A surface made largely of loops poses a mixed chemical problem: charged side chains, exposed backbone and nonpolar rings lie close together, and each gives up water on different terms. Our example is the small subunit of nitrite reductase (NAD(P)H) from an Acidimicrobiales bacterium, and the binder is a nanobody. Every structure and outcome here comes from computation, with nothing measured at the bench.

Target sequence: MSRWIRVVPTDDLIEGRGVCGLVGESCVAVFRLPGGSFAAVGGIDPRSGANVMAHGLTGSVEVDGQDVAFVASPLDKHRYRLDTGDALASDEPGLGCWPFRVVDDIVEVAAAVGEWVAPGPVVG

Starting nanobody: DVQLQASGGGSVQAGGSLRLSCVASQNDLELFVLGWYRQVPGSQRERVALIFFETPTYAGSVEGRFTISRDNAKNSIYLQMNNLKPEDSAVYYCRANGPKSYWGQGTQVTVSS

Here is the predicted structure of the unmutated complex.
Amino acid sequence: MSRWIRVVPTDDLIEGRGVCGLVGESCVAVFRLPGGSFAAVGGIDPRSGANVMAHGLTGSVEVDGQDVAFVASPLDKHRYRLDTGDALASDEPGLGCWPFRVVDDIVEVAAAVGEWVAPGPVVG
Amino acid sequence: DVQLQASGGGSVQAGGSLRLSCVASQNDLELFVLGWYRQVPGSQRERVALIFFETPTYAGSVEGRFTISRDNAKNSIYLQMNNLKPEDSAVYYCRANGPKSYWGQGTQVTVSS
């Protein structure tokens, strides 16, 4: 029983360019953040239902004296925090977030409890 | 279906301290982004502190006074609140955030002048 899904090598992640991966039944967008860390948020834009968030524009904004990395939907520019997946506008649906780890220079993302590992070939 | 049980609220004079606790029904809190939020009636729920893996972040209004921590062996997260001010009065909610969010029931903190 596997809870961790290999998604993308760290060398394939560039700041500002997300990678979409299938984690269980969920489309997950993985981003490299400033400072060398990563984020894994939902790939589905909650306002449109389209799987577009990996292609969103990333940036930073100051909130309460702290820099917050975000991704903006390419469809309507609504912004979502990369640390939590929450919409920057309060009380709106967010992307969700997925725990991740780096093992042997691969970003692995946790499948939701009870989800099955999706089989699939990986093109090298 | 993670259930979170928050506790540790109460009444305290300004300058005092409280420690909030939140216990999860599921093992493995390390798979979540954990946090504390607070809400006063009529306002939106606001972020107080998050902990992502080992790295905490704080709202500016509480930085230096509040400390979030976790104990994975006890399935618990904590918020140590020092030098409390009347504006810290609120219901405090813990959160386990992942593909879905799970919220505790809240615990009231009241700080008197």

Numbering runs sequentially along each chain, without antibody conventions. Initially, binder Asp28 and Arg95 form salt bridges with target Arg3 and Asp86, and the binder's CDR3 loop lies against target Thr84, Cys97 and Trp98. Each variant is compared with the parent, the best design so far.

## Variant 1

F32W enlarges a CDR1 ring that only grazes target Pro99. The edit is expected to hurt. No reliable binding pose emerges, so we cannot trace the cause to a contact.

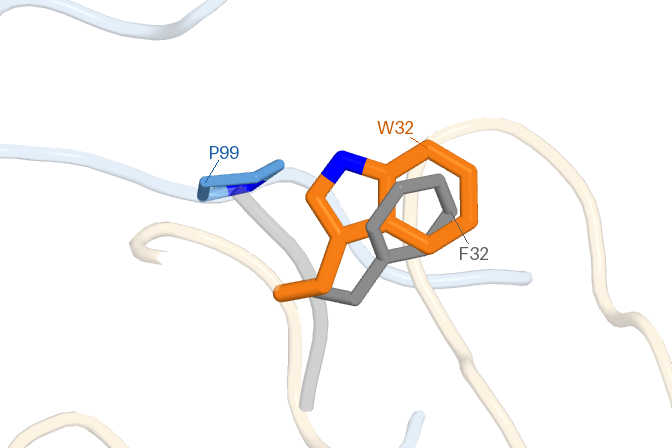
F32W near target Pro99, overlaid on the parent's pose, with the old side chain gray, the new orange and target residues blue. The close-ups each come from a single predicted structure, whose polar contacts are dashed; a bond that most other predictions lack is treated as absent in the text.

## Variant 2

F52N+F53G removes two CDR2 rings, neither in steady contact with the target. The pair is expected to help greatly and becomes the parent. The pose shifts: binder Asn52 packs against target Phe100 and hydrogen-bonds to its backbone, while binder Leu31 and Asn97 gain packing with target Ser2 and Cys97, respectively. Shedding bulk may let an amide reach exposed backbone, though this variant cannot divide the credit.

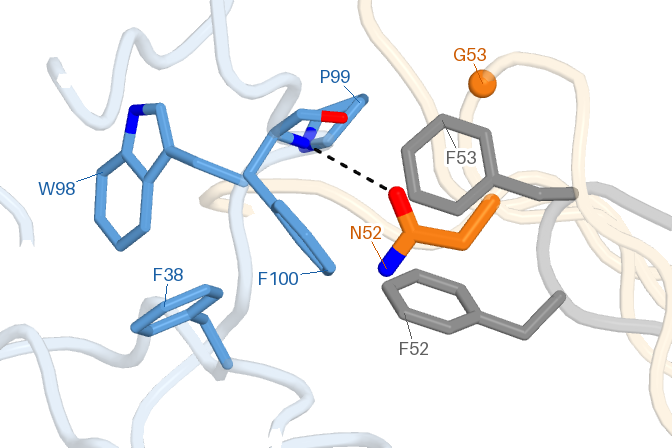
F52N+F53G with target Phe38, Trp98, Pro99 and Phe100.

## Variant 3

In V33T+L50M, the CDR1 valine has been resting on target Cys97 and Pro99, and the CDR2 leucine brushing target Asp83 and Thr84. Together the edits are expected to hurt badly. Met50 packs more closely, but Thr33 scarcely reaches Cys97, and binder Leu31 loses target Ala111 and Ala112. A hydroxyl may suit this nonpolar patch poorly, although either edit could be responsible.

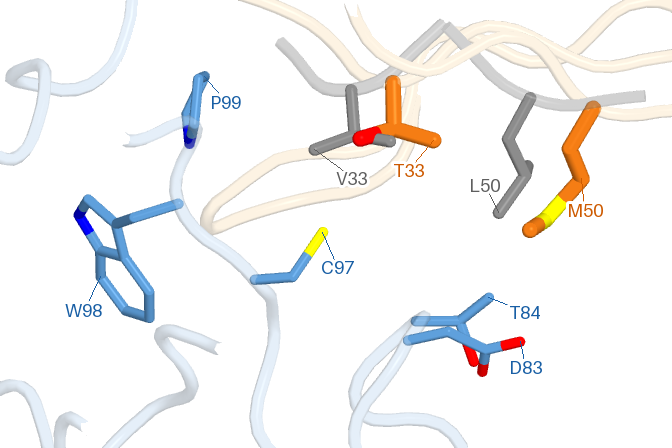
V33T+L50M with target Asp83, Thr84 and Cys97 through Pro99.

## Variant 4

P56I replaces a CDR2 proline that has no lasting target contact. This is expected to help, and we carry it forward. Isoleucine makes no steady contact either, so any benefit is presumably indirect, perhaps through loop shape.

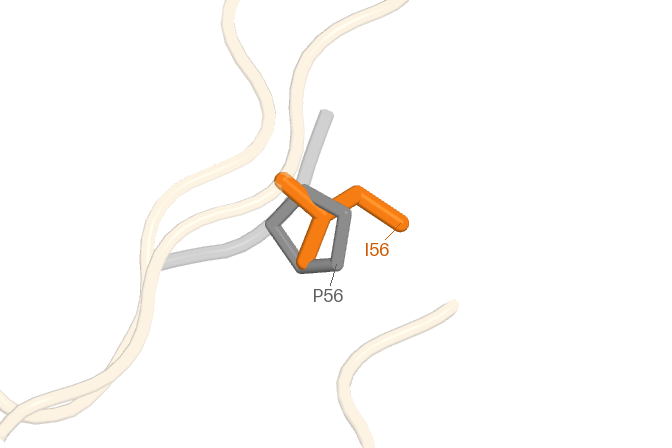
P56I, with no target residue near enough to draw.

## Variant 5

G53P alters a CDR2 glycine that now skims target Trp4, Pro99 and Phe100. Proline is expected to hurt, even though it packs against Trp4 and Pro99. Its ring restricts the backbone, which may disturb the turn beside binder Asn52.

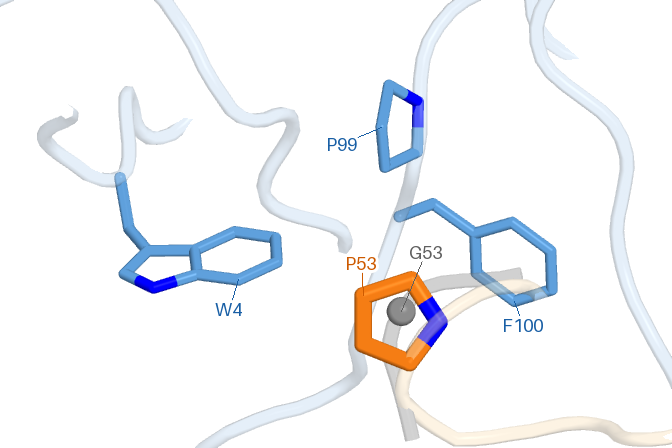
G53P with target Trp4, Pro99 and Phe100.

## Variant 6

V33L adds a carbon to the binder side chain seated on target Cys97 and Pro99. We expect it to hurt. Leucine keeps both contacts and adds target Trp98, so extra contact need not mean better fit. With the threonine variant, this suggests that valine's size and nonpolar character both suit the spot.

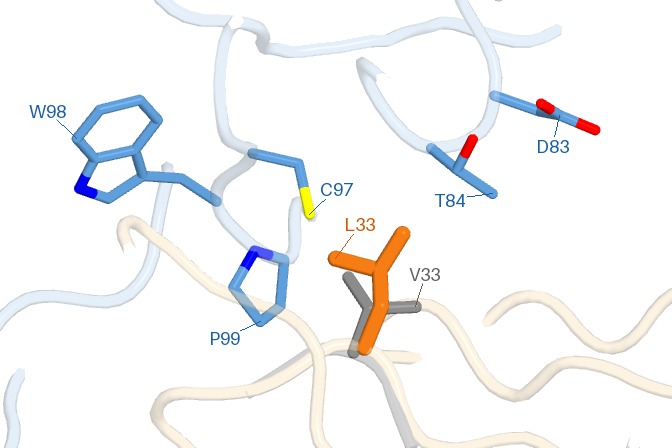
V33L with target Asp83, Thr84 and Cys97 through Pro99.

## Variant 7

E30N+Y58L changes a CDR1 glutamate that brushes target Pro99 and Ala110, and a CDR2 tyrosine without steady contact. The combination is expected to help and is the new parent. Asn30 touches the target only lightly, Leu58 stays clear, and binder Asp28 gains packing against target Ser2. Removing a charge may help CDR1 settle, but the contacts explain little and neither edit is isolated.

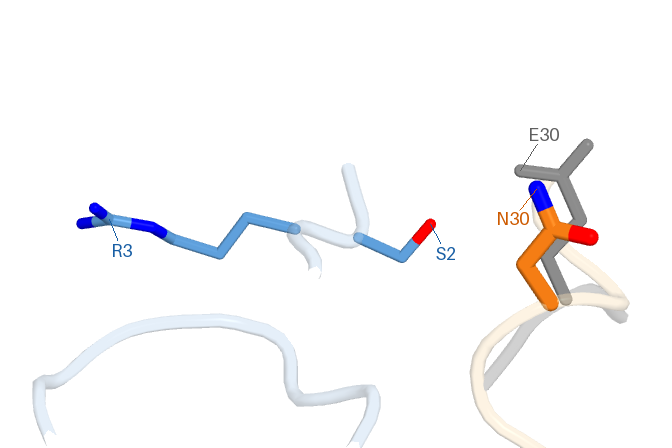
E30N with target Ser2 and Arg3.

## Variant 8

N30F+R95Q replaces that lightly touching asparagine and the CDR3 arginine paired with target Asp86. The variant is expected to hurt considerably. Phe30 packs against target Met1, Ser2 and Ala110, and binder Glu54 pairs with target Arg101. However, Gln95 offers Asp86 only a neutral hydrogen bond, and binder Asp28 loses Ser2. The lost charge pair and the rearranged CDR1 are both plausible causes.

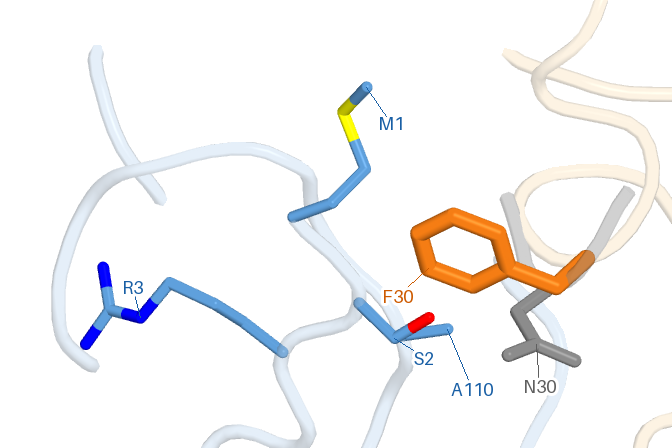
N30F with target Met1, Ser2, Arg3 and Ala110.

## Variant 9

D28S+L31Y acts on CDR1, where the aspartate hydrogen-bonds to target Ser2 and the leucine lies against target Ser2, Ala111 and Ala112. Little change is expected, and the parent stays. Ser28 has no steady contact, while Tyr31 hydrogen-bonds to the backbone of target Arg3 and covers Ala110 through Ala112. A gain may be cancelling a loss.

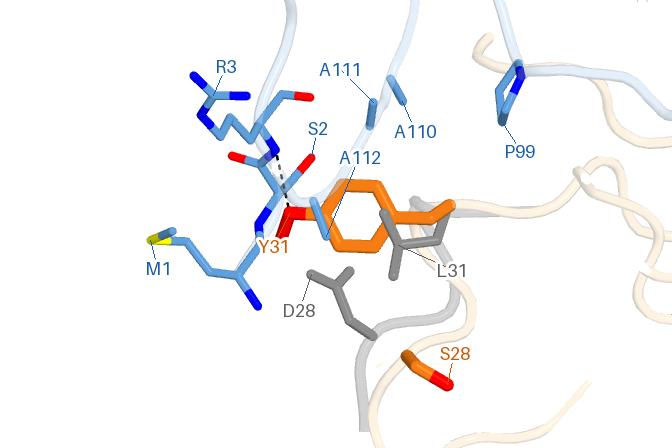
D28S+L31Y with target Met1 through Arg3, Pro99 and Ala110 through Ala112.

## Variant 10

N52F restores the original ring where the binder's asparagine packs against target Phe100 and bonds to its backbone. This single edit is expected to hurt severely. The model finds no dependable pose. Phenylalanine is bulkier and cannot make that side-chain hydrogen bond, which supports a role for Asn52 in the earlier gain.

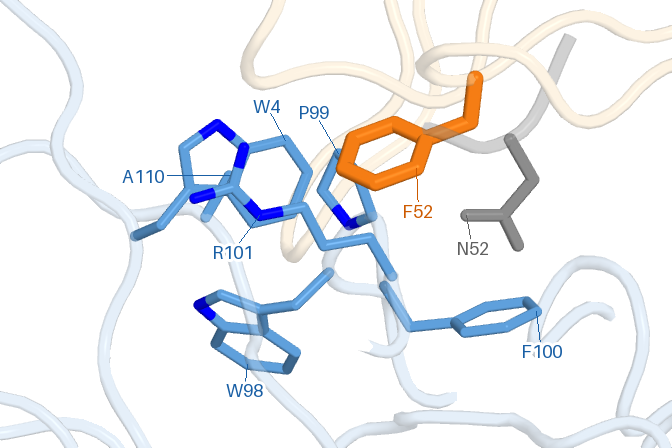
N52F overlaid on the parent's pose, with target Trp4, Trp98 through Arg101, and Ala110.

## Variant 11

N97S shortens a CDR3 residue that hydrogen-bonds to the backbone of target Thr84 and rests on target Cys97. It is expected to make no appreciable difference, so we keep the parent. Serine simply packs against Thr84. The asparagine's hydrogen bond thus seems dispensable, perhaps because it barely repays the cost of displacing water.

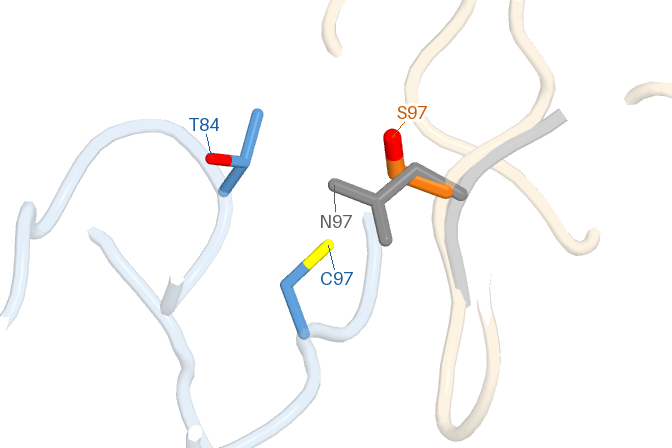
N97S with target Thr84 and Cys97.

## Variant 12

G53D puts a carboxylate on the binder where glycine skims target Trp4, Pro99 and Phe100. The edit is expected to hurt. Aspartate packs against Trp4 but finds no charged partner. Since proline also loses here, the shared problem may be crowding or the loss of glycine's backbone freedom.

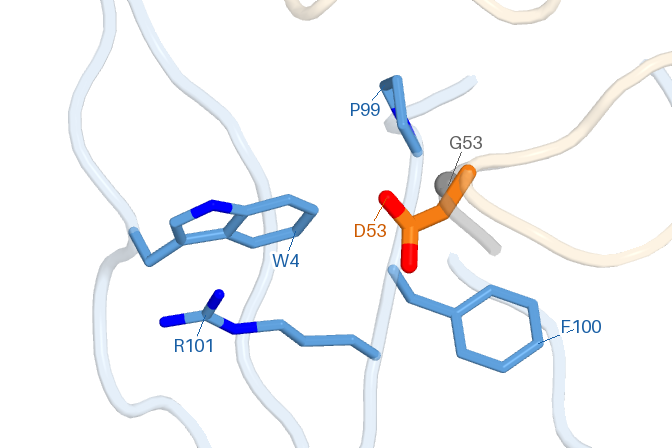
G53D with target Trp4, Pro99, Phe100 and Arg101.

## Variant 13

L31I+G98M changes the binder leucine on target Ser2, Ala111 and Ala112, and the CDR3 glycine whose backbone hydrogen-bonds to that of target Cys97. We expect this to hurt a great deal. Ile31 retains only Ser2, while Met98 takes over the alanines and meets target Trp98. The backbone bond disappears, suggesting that the new side chain pushes CDR3 out of place, though isoleucine may contribute.

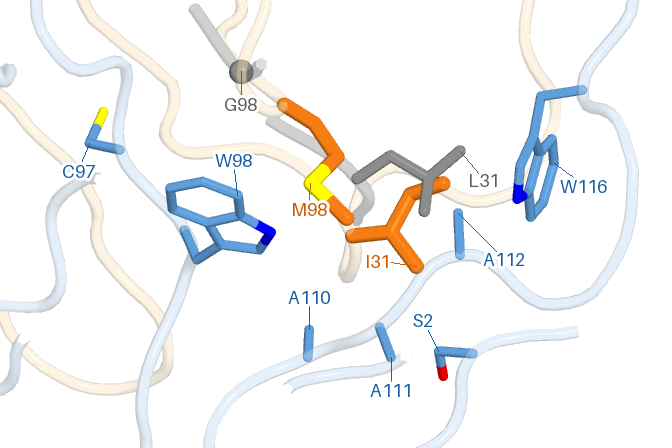
L31I+G98M with target Ser2, Cys97, Trp98, Ala110 through Ala112, and Trp116.

## Variant 14

G53T+G98N replaces two binder glycines, one grazing target Trp4, Pro99 and Phe100, the other bonded to the Cys97 backbone. The pair is expected to hurt. Thr53 hydrogen-bonds to the Phe100 backbone and Asn98 meets target Ala112, but the Cys97 bond goes again, as does binder Asp28's hold on target Ser2. The new contacts apparently fail to make up for the old ones.

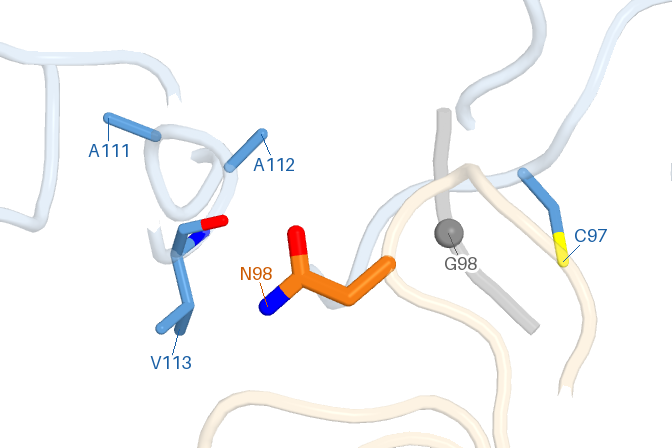
G98N with target Cys97, Ala111, Ala112 and Val113.

## Variant 15

N30E+N52R charges two binder asparagines, the first brushing target Ser2, Pro99 and Ala110, the second bonded to the Phe100 backbone. These edits are expected to hurt substantially. The pose shifts, Glu30 loses contact, and Arg52 bonds to the backbone of target Asp83 instead. Like phenylalanine, arginine may be too large for asparagine's place, although the glutamate could share the blame.

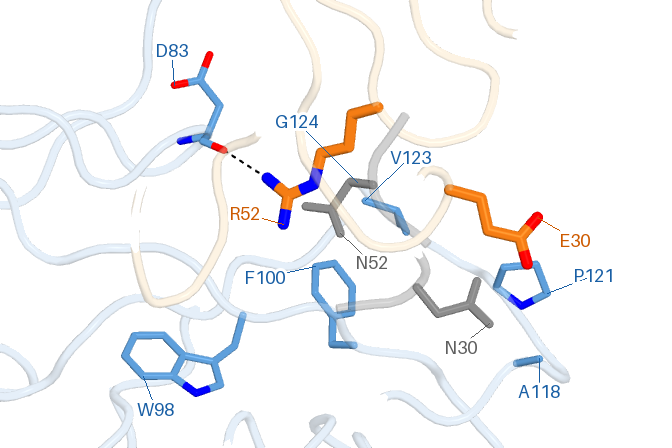
N30E+N52R with target Asp83, Trp98, Phe100, Ala118, Pro121, Val123 and Gly124.

## Variant 16

L31G+N97K removes the binder side chain covering target Ser2, Ala111 and Ala112, and replaces the amide bonded to the backbone of target Thr84. The variant is expected to hurt heavily. Gly31 makes only a backbone hydrogen bond to Ser2, and Lys97 packs against target Cys97. Because serine at 97 gives up the Thr84 bond harmlessly, the likelier costs are the uncovered alanines or lysine's length and charge.

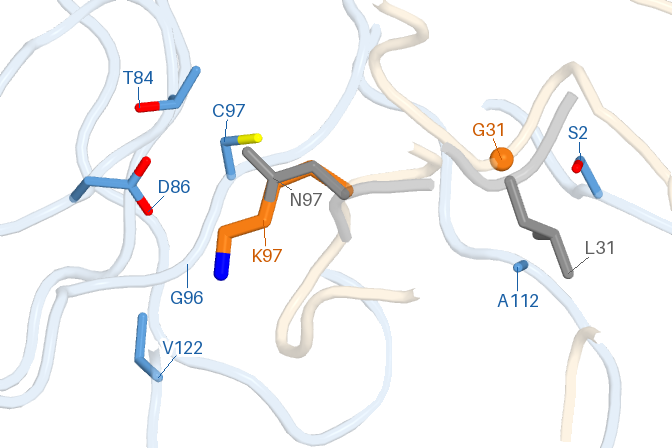
L31G+N97K with target Ser2, Thr84, Asp86, Gly96, Cys97, Ala112 and Val122.

## Variant 17

T55A+R95W alters a CDR2 threonine that grazes target Phe100 and the arginine paired with target Asp86. This is expected to hurt markedly. The nanobody adopts a different pose, with Ala55 against Phe100 and Trp95 lacking steady contact. Both variants that remove Arg95 fare badly, which points to its salt bridge, though each includes a second edit.

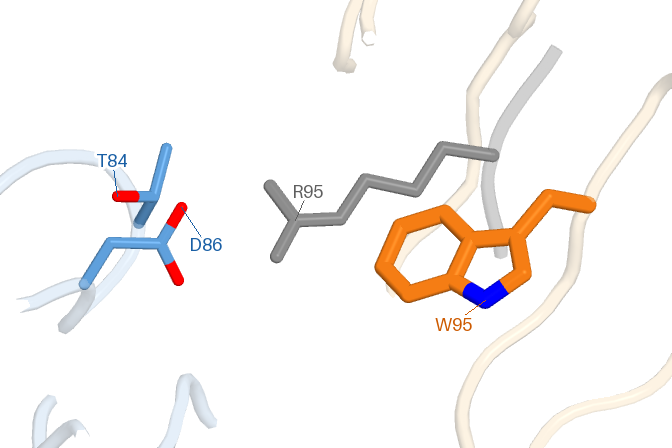
R95W with target Thr84 and Asp86.

## The resulting design

The best design is variant 7, carrying E30N+F52N+F53G+P56I+Y58L. It is predicted to bind far better than the start, with a confidently modelled interface.

Final sequence: DVQLQASGGGSVQAGGSLRLSCVASQNDLNLFVLGWYRQVPGSQRERVALINGETITLAGSVEGRFTISRDNAKNSIYLQMNNLKPEDSAVYYCRANGPKSYWGQGTQVTVSS

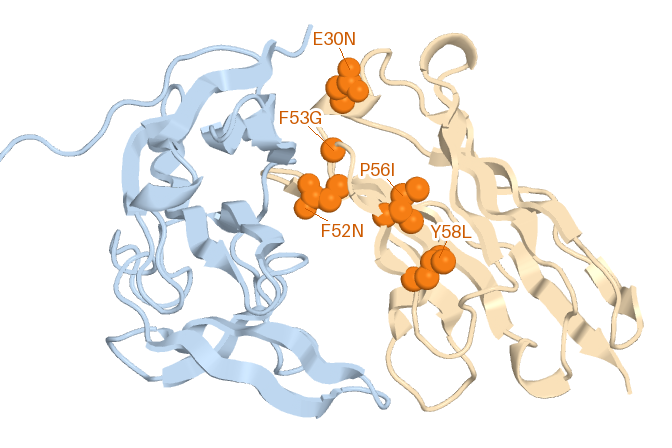
The final complex, with the target pale blue, the binder pale orange and side chains that differ from the start as orange spheres.

The predictions favor a binder that fits closely along target Cys97 through Phe100. The clearest preferences are asparagine at binder position 52, reaching the Phe100 backbone, glycine at 53, and valine at 33, resting on Cys97 and Pro99. Paired edits also suggest keeping binder Gly98 for backbone pairing with Cys97, Arg95 opposite target Asp86, and leucine or perhaps tyrosine at 31 to cover target Ala111 and Ala112. Binder position 97 accepts either asparagine or serine.

The models disfavor tryptophan at binder position 32, large side chains at 52, and filling out the glycines or Val33 merely to add contact. At this site, the predictions reward compact residues that leave existing backbone bonds and charge pairs in place.